# Mutational analysis of an antibody Fv against a HigA family antidote protein

The target was a HigA family addiction module antidote protein from Lactobacillaceae.

Target sequence: MRKIPTTKIGEVLTDEFMKPLGISEDSLATKLNIPTDKVKSILQDNLVITPDLSARLGRLFGVSRNYFLKLQEDIIRRKTTDQL

Starting Fv, numbered sequentially along each chain: VH: EVQLVESGPALVKPTQTLTLTCSFSGFSLSTSGVQVSWIRQPPGKALEWLALIYIGRRKTYITYSSSLKTRLTISKDTSKSQVVLTMTNMDPVDTATYYCARPDLKNFSSEQAFDLWGRGTLVTVSS VL: QPVLTQPPSASGTPGQRVTISCSGSSSIIGDNPVSWYQQVPGTAPKLLIYGNNKRPSGVPDRFSGSKSATSASLAISGLQSEDEADYYCAAKPGILTQERVFGGGTKLTVL

Here is the predicted structure of the unmutated complex.
């Protein structure tokens, strides 16, 4: 069985949002009103995206409030399917 | 070594369309997350940012100067490792040195700054 | 209208410290990182400062940057004759755009 590379939240946030807009980790932390260490954890995929965080990210980036939650759910679902 | 080289006509007549090419060496335009801006400088005047193309893993992002957006088109040619800028309806006030420049993508802070520049190409728009 | 304003000229003698200012609105300078470029006449700009106060590799530590809510500053200590150049500040006019605004430039003369 050939595994397809799994998209990660940190990659999407970095490559589809932060880099295209030129947003630094510090600027993102300020705009989300969270510590920079928490932003680093999100980008390293070491933090579970909460509904509140997804809503803040959606408001900031002009996507739906559930965009990052749905992305996270899809990633979890793919990992579960690959293990089966 | 990574290099950017601008190419295009040295002379353009008013109303013509300018086409400029930024060629890369030392890396590929593939899924590496390449970002290129065009910046111009009229003789003796300030730098003016024109357009940016960011080549993401899933899609390409484009931003234009809000004052010039109706005249600008930026695109990529991945097979040739080139970024192309087109500017319509050229006028003598558009005479400038045109640069392509790239932010360092290895550091998020520097993504808002241009650390690699081409040498520039002078475009003169004569009546 | 978001504008970055620099003095058109500055001067100093070798060994002195010179400061070049860049003024703008808090929505530009306050909200976005400021970068500084050096341009020797006839050459492409060279990045001196990014992220308000960080130096890329190869830029001497006698170049430094700082900012407040409405002003950014480039400082050059131990001024040398090769520092004679044009200096530009730049920033984004908003957080959600890759558009850039450059200051009008400052011509630094080393006396």
């Amino acid at each position: 069985m050939r595994k397809i590379p799994t998209t990660k939240i940190g990659e999407v946030l970095t490559d589809e949002f932060m880099k295209p807009l030129g947003i630094s980790e510090d600027s993102l932390a300020t705009k989300l009103n969270i510590p920079t260490d928490k932003v680093k954890s999100i980008l390293q995929d070491n933090l579970v995206i909460t509904p509140d965080l997804s809503a803040r990210l959606g408001r900031l980036f002009g996507v739906s409030r559930n965009y990052f939650l749905k992305l996270q759910e899809d990633i979890i679902r793919r990992k579960t399917t690959d293990q089966l | 070594e990574v290099q950017l080289v601008e190419s295009g006509p040295a002379l353009v007549k008013p109303t013509q369309t300018l086409t400029l090419t930024c060629s890369f060496s030392g890396f590929s335009l593939s899924t590496s997350g390449v970002q290129v801006s065009w910046i111009r400088q009229p003789p003796g005047k300030a730098l003016e940012w024109l357009a940016l193309i960011y080549i993401g893993r899933r899609k390409t992002y484009i931003t234009y100067s809000s004052s010039l957006k109706t005249r600008l088109t930026i695109s990529k040619d991945t097979s040739k490792s080139q970024v192309v800028l087109t500017m319509t309806n050229m006028d003598p006030v558009d005479t400038a040195t045109y640069y392509c420049a790239r932010p360092d993508l290895k550091n998020f802070s520097s993504e808002q700054a241009f650390d690699l520049w081409g040498r520039g190409t002078l475009v003169t728009v004569s009546s | 209208q978001p504008v970055l304003t620099q003095p058109p000229s500055a001067s100093g003698t070798p060994g002195q410290r010179v400061t070049i200012s860049c003024s703008g609105s808090s929505s530009i300078i306050g909200d976005n990182p400021v970068s500084w470029y050096q341009q020797v006449p006839g050459t492409a700009p060279k990045l001196l400062i990014y992220g308000n106060n960080k130096r890329p590799s190869g830029v001497p530590d006698r170049f430094s940057g700082s900012k407040s809510a409405t002003s950014a500053s480039l400082a050059i200590s131990g001024l040398q004759s090769e520092d004679e150049a044009d200096y530009y500040c730049a920033a984004k006019p908003g957080i959600l755009t890759q558009e850039r605004v450059f200051g009008g430039g400052t011509k630094l003369t080393v006396l």

All structures and binding outcomes were predicted by a computer model, and none was measured.

## Mutant 1

Heavy-chain Arg58 was mutated to Tyr and heavy-chain Gln112 to Asn. The arginine had formed a hydrogen bond to target Thr7 and a salt bridge with Glu16, while the glutamine had rested on target Gly22.

The pair was predicted to be harmless but no improvement, so the starting design remained the baseline. The mutant could not be placed reliably, although its similar rank suggested that the Glu16 salt bridge was dispensable.

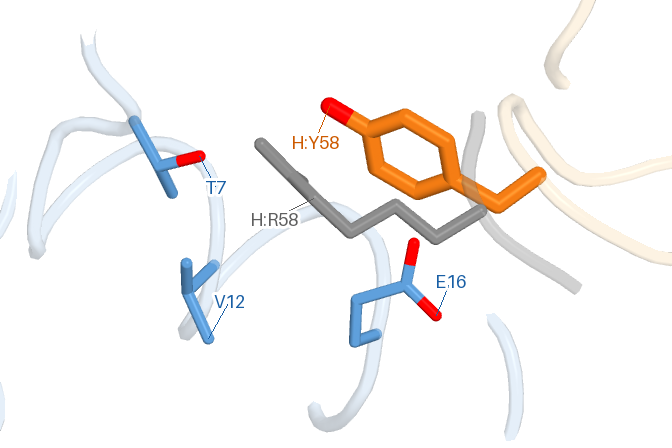
Heavy-chain Arg58 to Tyr near target Thr7, Val12 and Glu16, with the old side chain gray, the new one orange and target residues blue. Dashes in these pictures mark polar contacts in a single prediction; the discussion ignores those that don't recur across predictions.

## Mutant 2

Heavy-chain Arg57 to Ile was combined with heavy-chain Phe108 to Tyr. Arg57, in CDR-H2, had formed salt bridges with target Glu11 and Asp15; Phe108, in CDR-H3, had contacted target Thr14 and Lys19.

Predicted affinity decreased, and the binding geometry was uncertain. Isoleucine cannot pair with acidic side chains, making the lost charge a plausible cause.

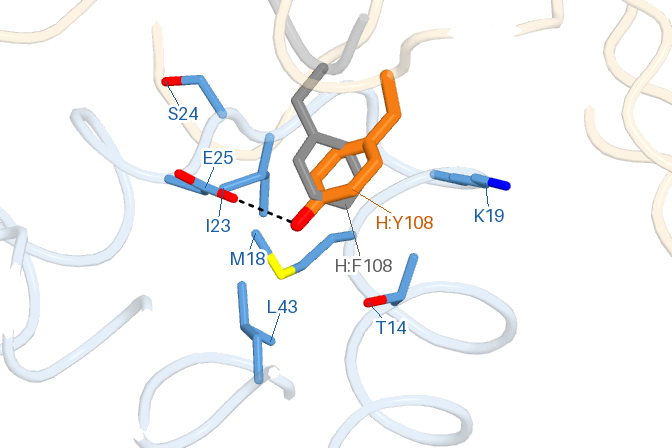
Heavy-chain Phe108 to Tyr near target Thr14, Met18 and Lys19.

## Mutant 3

The mutations were heavy-chain Arg58 to Ser and Ser109 to Pro. Arg58 had engaged target Thr7 and Glu16, whereas Ser109 had only grazed target Ser24.

This mutant ranked worse and gave no dependable structure. Since Arg58 had been replaced harmlessly before, the small size of serine or a proline constraint on CDR-H3 seemed likelier causes than lost charge.

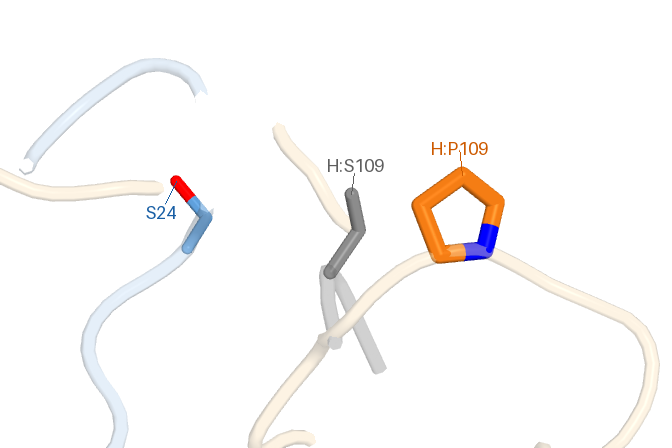
Heavy-chain Ser109 to Pro beside target Ser24, with the mutant overlaid on the earlier design's pose.

## Mutant 4

In CDR-H2, heavy-chain Arg57 was changed to Leu and Tyr61 to Glu. The former had paired with target Glu11 and Asp15, and the latter had lain against target Pro20.

The combination was computed to be unfavorable. Its contacts were unresolved, but removing a positive charge and adding a negative one probably suited this acidic stretch of target helix poorly.

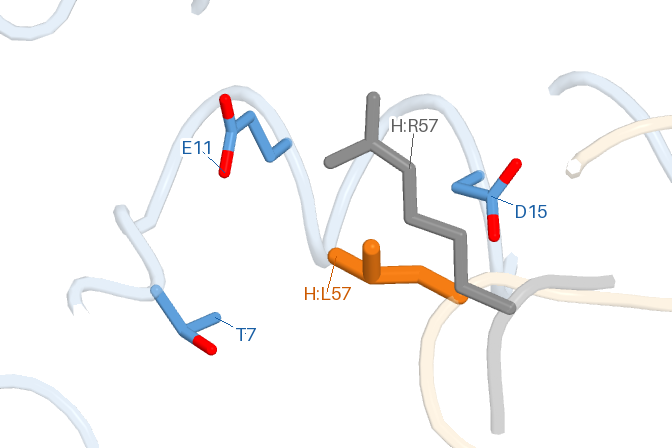
Heavy-chain Arg57 to Leu near target Thr7, Glu11 and Asp15.

## Mutant 5

Heavy-chain Tyr54 to Thr and Tyr61 to His replaced two CDR-H2 rings. Both had touched target Pro20, and Tyr54 had also reached target Lys19.

Together they were expected to hurt binding. No reliable complex emerged; the smaller side chains may have covered the nonpolar proline ring less well.

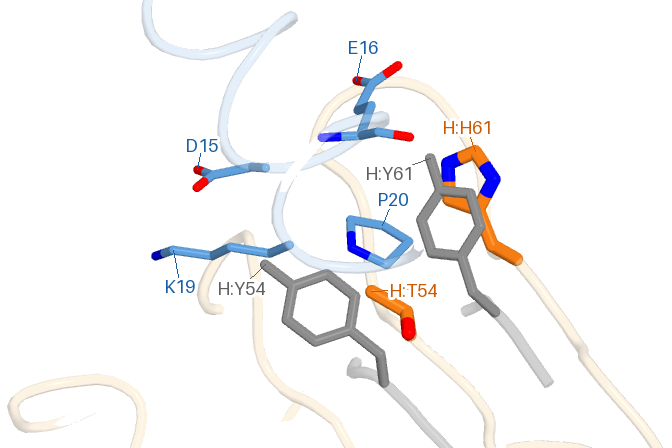
Heavy-chain Tyr54 to Thr and Tyr61 to His around target Asp15, Glu16, Lys19 and Pro20.

## Mutant 6

In CDR-H3, heavy-chain Leu105 was mutated to Met and Gln112 to Phe. Leu105 had made no consistent contact, and Gln112 had touched target Gly22.

Predicted affinity increased, and this mutant became the baseline. Met105 lay against target Lys19 and formed a backbone hydrogen bond to it, while Phe112 covered target Lys19, Gly22, Ile23 and Ser24. Heavy-chain Glu111 also gained a hydrogen bond to target Ser24. Broader coverage of this target loop probably helped, though neither mutation could be credited alone.

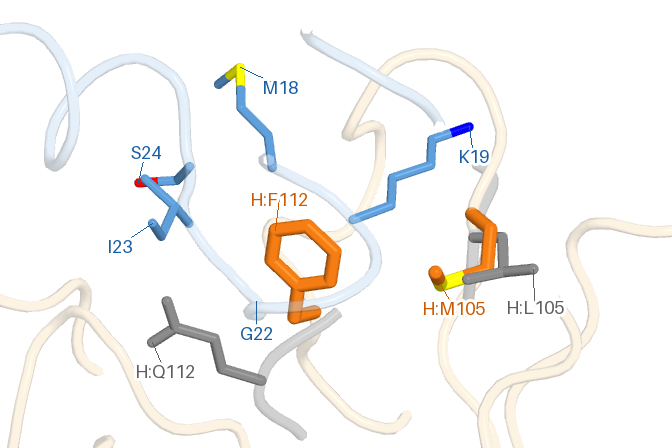
Heavy-chain Leu105 to Met and Gln112 to Phe near target Lys19, Gly22, Ile23 and Ser24.

## Mutant 7

Heavy-chain Glu111 was changed to Tyr, and Phe112 back to Gln. Glu111 had hydrogen-bonded to target Ser24 but sat near the similarly charged target Asp26. Phe112 had spanned target Lys19 and Gly22 through Ser24.

The mutant ranked better and became the baseline, retaining heavy-chain Met105. Tyr111 settled against target Lys19 and Gly22, and Gln112 hydrogen-bonded to the Gly22 backbone. The exchange may have relieved charge repulsion while keeping an aromatic ring on this surface.

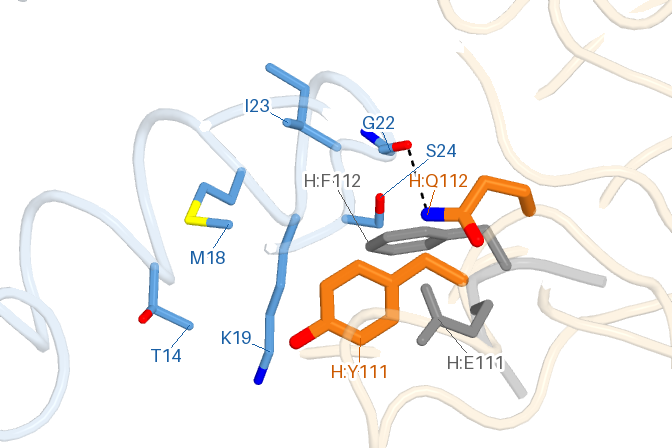
Heavy-chain Glu111 to Tyr and Phe112 to Gln near target Lys19, Gly22 and Ser24, with the old binder overlaid on the new pose.

## Mutant 8

Heavy-chain Tyr61 to Ile was paired with light-chain Ile95 to Lys. Tyr61 had contacted target Pro20, and Ile95, in CDR-L3, had nestled against target Ile23, Ser27 and Lys31.

The pair was predicted to be very harmful, and its placement was uncertain. A lysine beside target Ile23 and Lys31 could have brought both buried charge and repulsion, compounding the loss of the tyrosine ring.

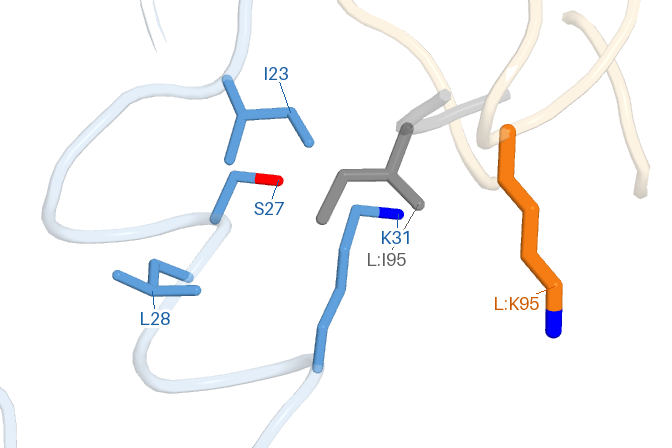
Light-chain Ile95 to Lys among target Ile23, Ser27, Leu28 and Lys31.

## Mutant 9

Heavy-chain Phe108 was mutated to Tyr and light-chain Asn32 to Lys. Phe108 by now lay against target Thr14, Met18, Ser24, Glu25 and Leu43, while Asn32, in CDR-L1, had just brushed target Ser27.

Predicted affinity decreased sharply. With no trustworthy structure, contacts could not explain the loss or assign it to either mutation.

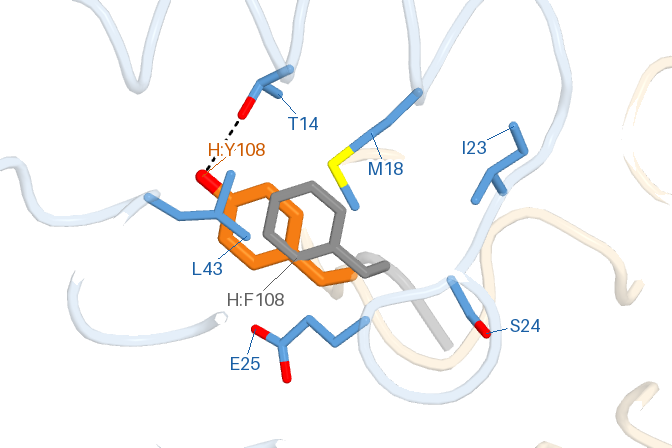
Heavy-chain Phe108 to Tyr among target Thr14, Met18, Glu25 and Leu43.

## Mutant 10

This mutant carried heavy-chain Tyr61 to Leu and light-chain Pro33 to Met. The tyrosine had rested on target Pro20, and the CDR-L1 proline had made marginal contact with target Ser24 and Ser27.

It ranked worse than the baseline. Leu61 still touched target Pro20, Met33 met target Ser24 and Asp26, and heavy-chain Tyr111 reached target Met18. However, heavy-chain Gln112 lost its packing against target Gly22, and light-chain Gln98 its hydrogen bond to the target Lys19 backbone. These losses may have outweighed the gains.

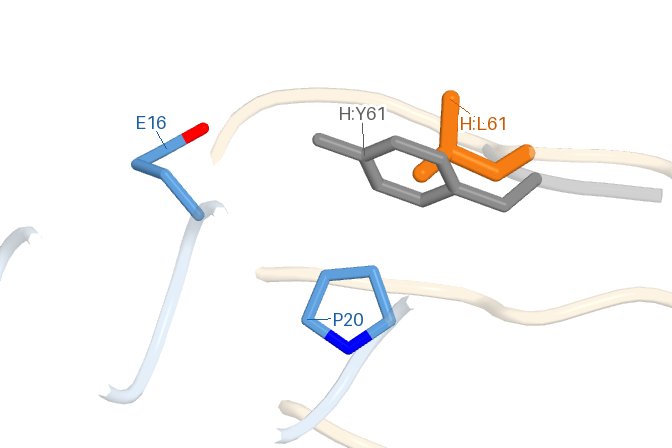
Heavy-chain Tyr61 to Leu beside target Glu16 and Pro20.

## Mutant 11

Light-chain Asp31 was changed to Glu and Lys92 to His. Asp31, in CDR-L1, had made a backbone hydrogen bond to target Ser27 and a salt bridge with target Lys31. Lys92, in CDR-L3, had hydrogen-bonded to the backbone of target Leu21 and Gly22.

The changes were computed to be strongly unfavorable. No pose was dependable, but histidine may have been too short to reach the backbone as lysine had.

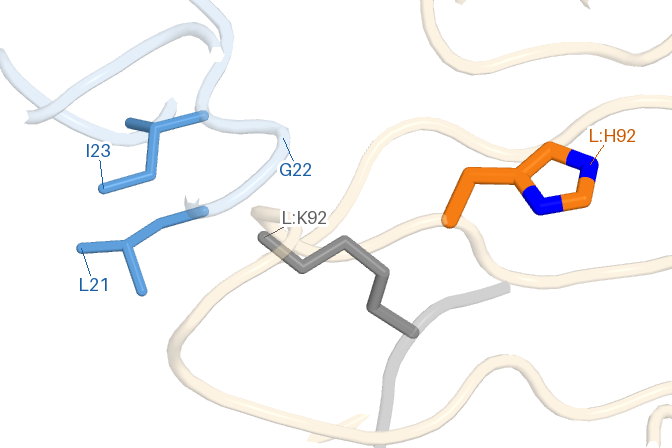
Light-chain Lys92 to His near target Leu21, Gly22 and Ile23, with the mutant overlaid on the earlier design's pose.

## Mutant 12

Heavy-chain Tyr54 to Trp accompanied light-chain Asp31 to Asn. Tyr54 had leaned on target Lys19 and Pro20, and Asp31 had engaged target Ser27 and Lys31.

The mutant ranked far worse, and its contacts could not be established. Tryptophan may have been too bulky for the site, although the light-chain mutation could also have contributed.

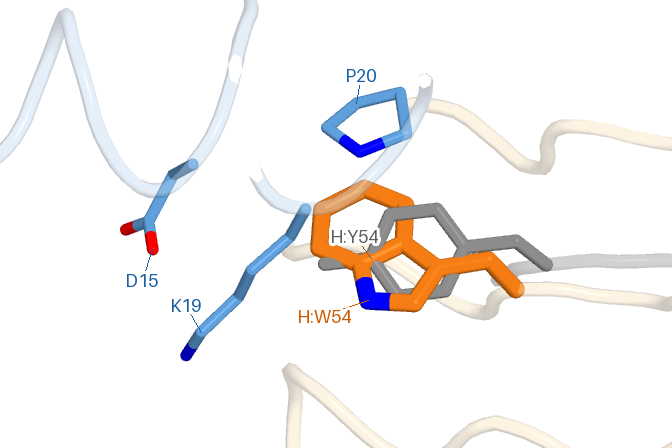
Heavy-chain Tyr54 to Trp near target Asp15, Lys19 and Pro20.

## Mutant 13

Heavy-chain Ser109 to Asp and light-chain Pro93 to Glu introduced two acidic residues. Ser109 had skimmed target Ser24, and Pro93, in CDR-L3, had lacked any stable target contact.

The pair was predicted to be helpful and joined the baseline. Asp109 only grazed target Ser24 and Glu25, and Glu93 made no lasting contact, so direct interactions did not explain the gain.

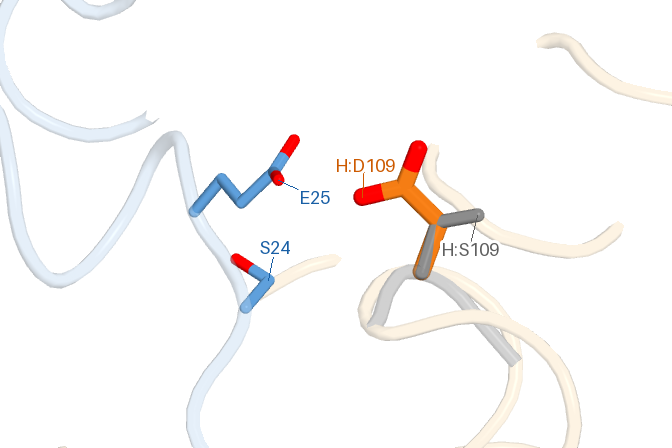
Heavy-chain Ser109 to Asp beside target Ser24 and Glu25.

## Mutant 14

Heavy-chain Tyr54 was mutated to Asp and Tyr111 to Arg. Both rings had touched target Lys19, the first also meeting target Pro20 and the second target Gly22.

These mutations were expected to hurt binding severely. The complex was poorly defined, but charged groups were probably weak substitutes for aromatic packing, and arginine may have repelled target Lys19.

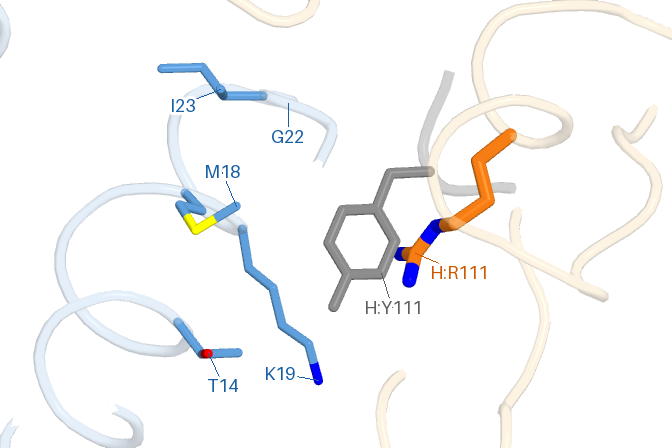
Heavy-chain Tyr111 to Arg near target Met18, Lys19 and Gly22.

## Mutant 15

Heavy-chain Arg57 to Thr was combined with heavy-chain Gln112 to Leu. Arg57 had bridged target Glu11 and Asp15, and Gln112 had hydrogen-bonded to the target Gly22 backbone.

A large decrease in predicted affinity followed. Thr57 scarcely reached target Asp15, and Leu112 touched target Gly22 without the hydrogen bond. Since position 112 had earlier accommodated nonpolar phenylalanine, the lost salt bridges seemed the likelier cause.

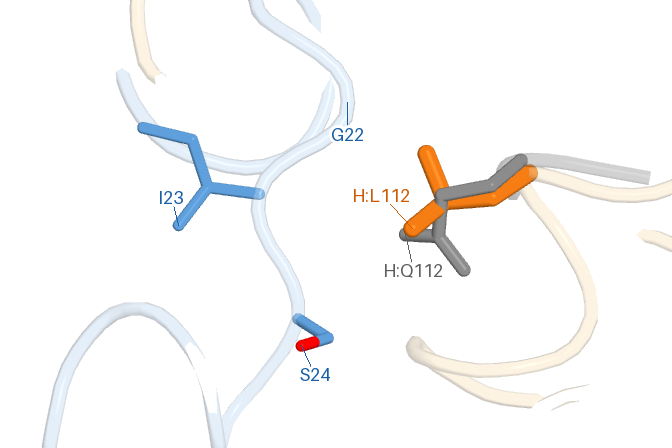
Heavy-chain Gln112 to Leu beside target Gly22, Ile23 and Ser24.

## Mutant 16

Heavy-chain Tyr111 was changed to Val and light-chain Asp31 to Gly. Tyr111 had covered target Lys19 and Gly22, while Asp31 had bonded to target Ser27 and paired with target Lys31.

The result was computed to be unfavorable. Val111 touched only target Gly22, and Gly31 kept only the backbone hydrogen bond to target Ser27. Target Lys19 gained a backbone hydrogen bond from heavy-chain Met105 and packing from heavy-chain Phe108, apparently too little to compensate for the smaller side chains.

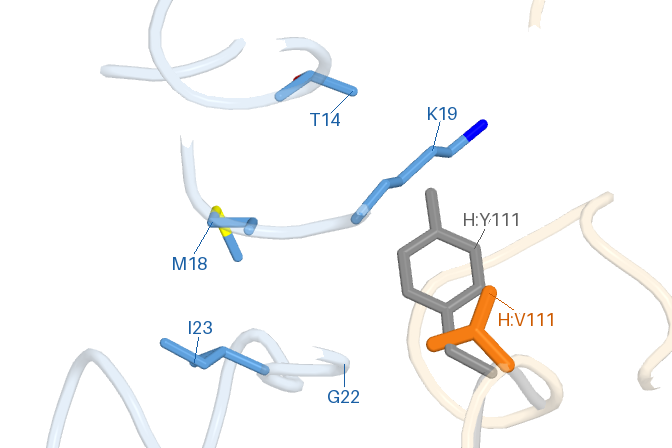
Heavy-chain Tyr111 to Val near target Met18, Lys19 and Gly22.

## Mutant 17

Heavy-chain Phe108 to Tyr was paired with light-chain Asp31 to Leu. Phe108 had contacted target Thr14, Met18, Ser24, Glu25 and Leu43; Asp31 had held target Ser27 and Lys31.

Predicted affinity increased, and both mutations were kept. Tyr108 preserved the ring's contacts and added a hydrogen bond to target Thr14. Leu31 retained the backbone hydrogen bond and traded the salt bridge for packing along target Ser27, Thr30 and Lys31, whose carbon-rich portions can suit a nonpolar side chain. Tyr108 had also appeared in two mutants that ranked worse, so its partners or surroundings probably mattered, and its own contribution remained unclear.

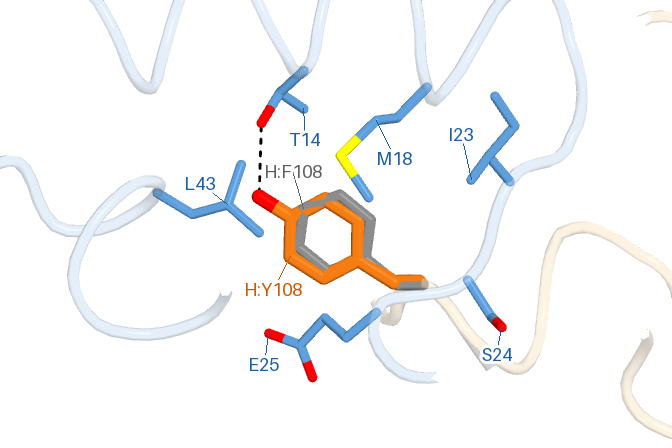
Heavy-chain Phe108 to Tyr among target Thr14, Met18, Ser24, Glu25 and Leu43.

## Final design and target preferences

Mutant 17 was the best design and ranked far better than the start. It carried heavy-chain Leu105 to Met, Phe108 to Tyr, Ser109 to Asp and Glu111 to Tyr, with light-chain Asp31 to Leu and Pro93 to Glu.

Final Fv: VH: EVQLVESGPALVKPTQTLTLTCSFSGFSLSTSGVQVSWIRQPPGKALEWLALIYIGRRKTYITYSSSLKTRLTISKDTSKSQVVLTMTNMDPVDTATYYCARPDMKNYDSYQAFDLWGRGTLVTVSS VL: QPVLTQPPSASGTPGQRVTISCSGSSSIIGLNPVSWYQQVPGTAPKLLIYGNNKRPSGVPDRFSGSKSATSASLAISGLQSEDEADYYCAAKEGILTQERVFGGGTKLTVL

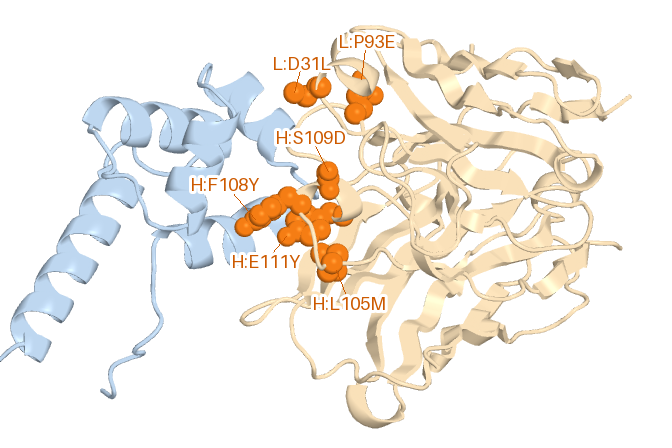
The final complex, with the target pale blue, the binder pale orange and side chains that differ from the start as orange spheres.

Because mutations came in pairs, individual preferences were inferred. In the heavy chain, the predictions favored a positive Arg57 facing target Glu11 and Asp15, tyrosines at 54 and 61 around target Pro20, and aromatic rings at 108 and 111 over target Thr14, Met18 and Lys19. Met105 added packing against target Lys19, and Gln112 supplied a hydrogen bond to the target Gly22 backbone.

In the light chain, they favored long hydrogen-bond donors, Lys92 and Gln98, at the backbone of target Leu21 and Pro20, and nonpolar Leu31 and Ile95 against the target helix bearing Ser27 and Lys31. Leu96 contacted target Phe61 but, like Gln98, was never varied.

The predictions disfavored mutants that removed the heavy-chain Arg57 charge, replaced heavy-chain Tyr54, Tyr61 or Tyr111, shortened light-chain Lys92 or put lysine at light-chain position 95. The salt bridges of heavy-chain Arg58 and light-chain Asp31 appeared expendable, the latter only when nonpolar packing took its place.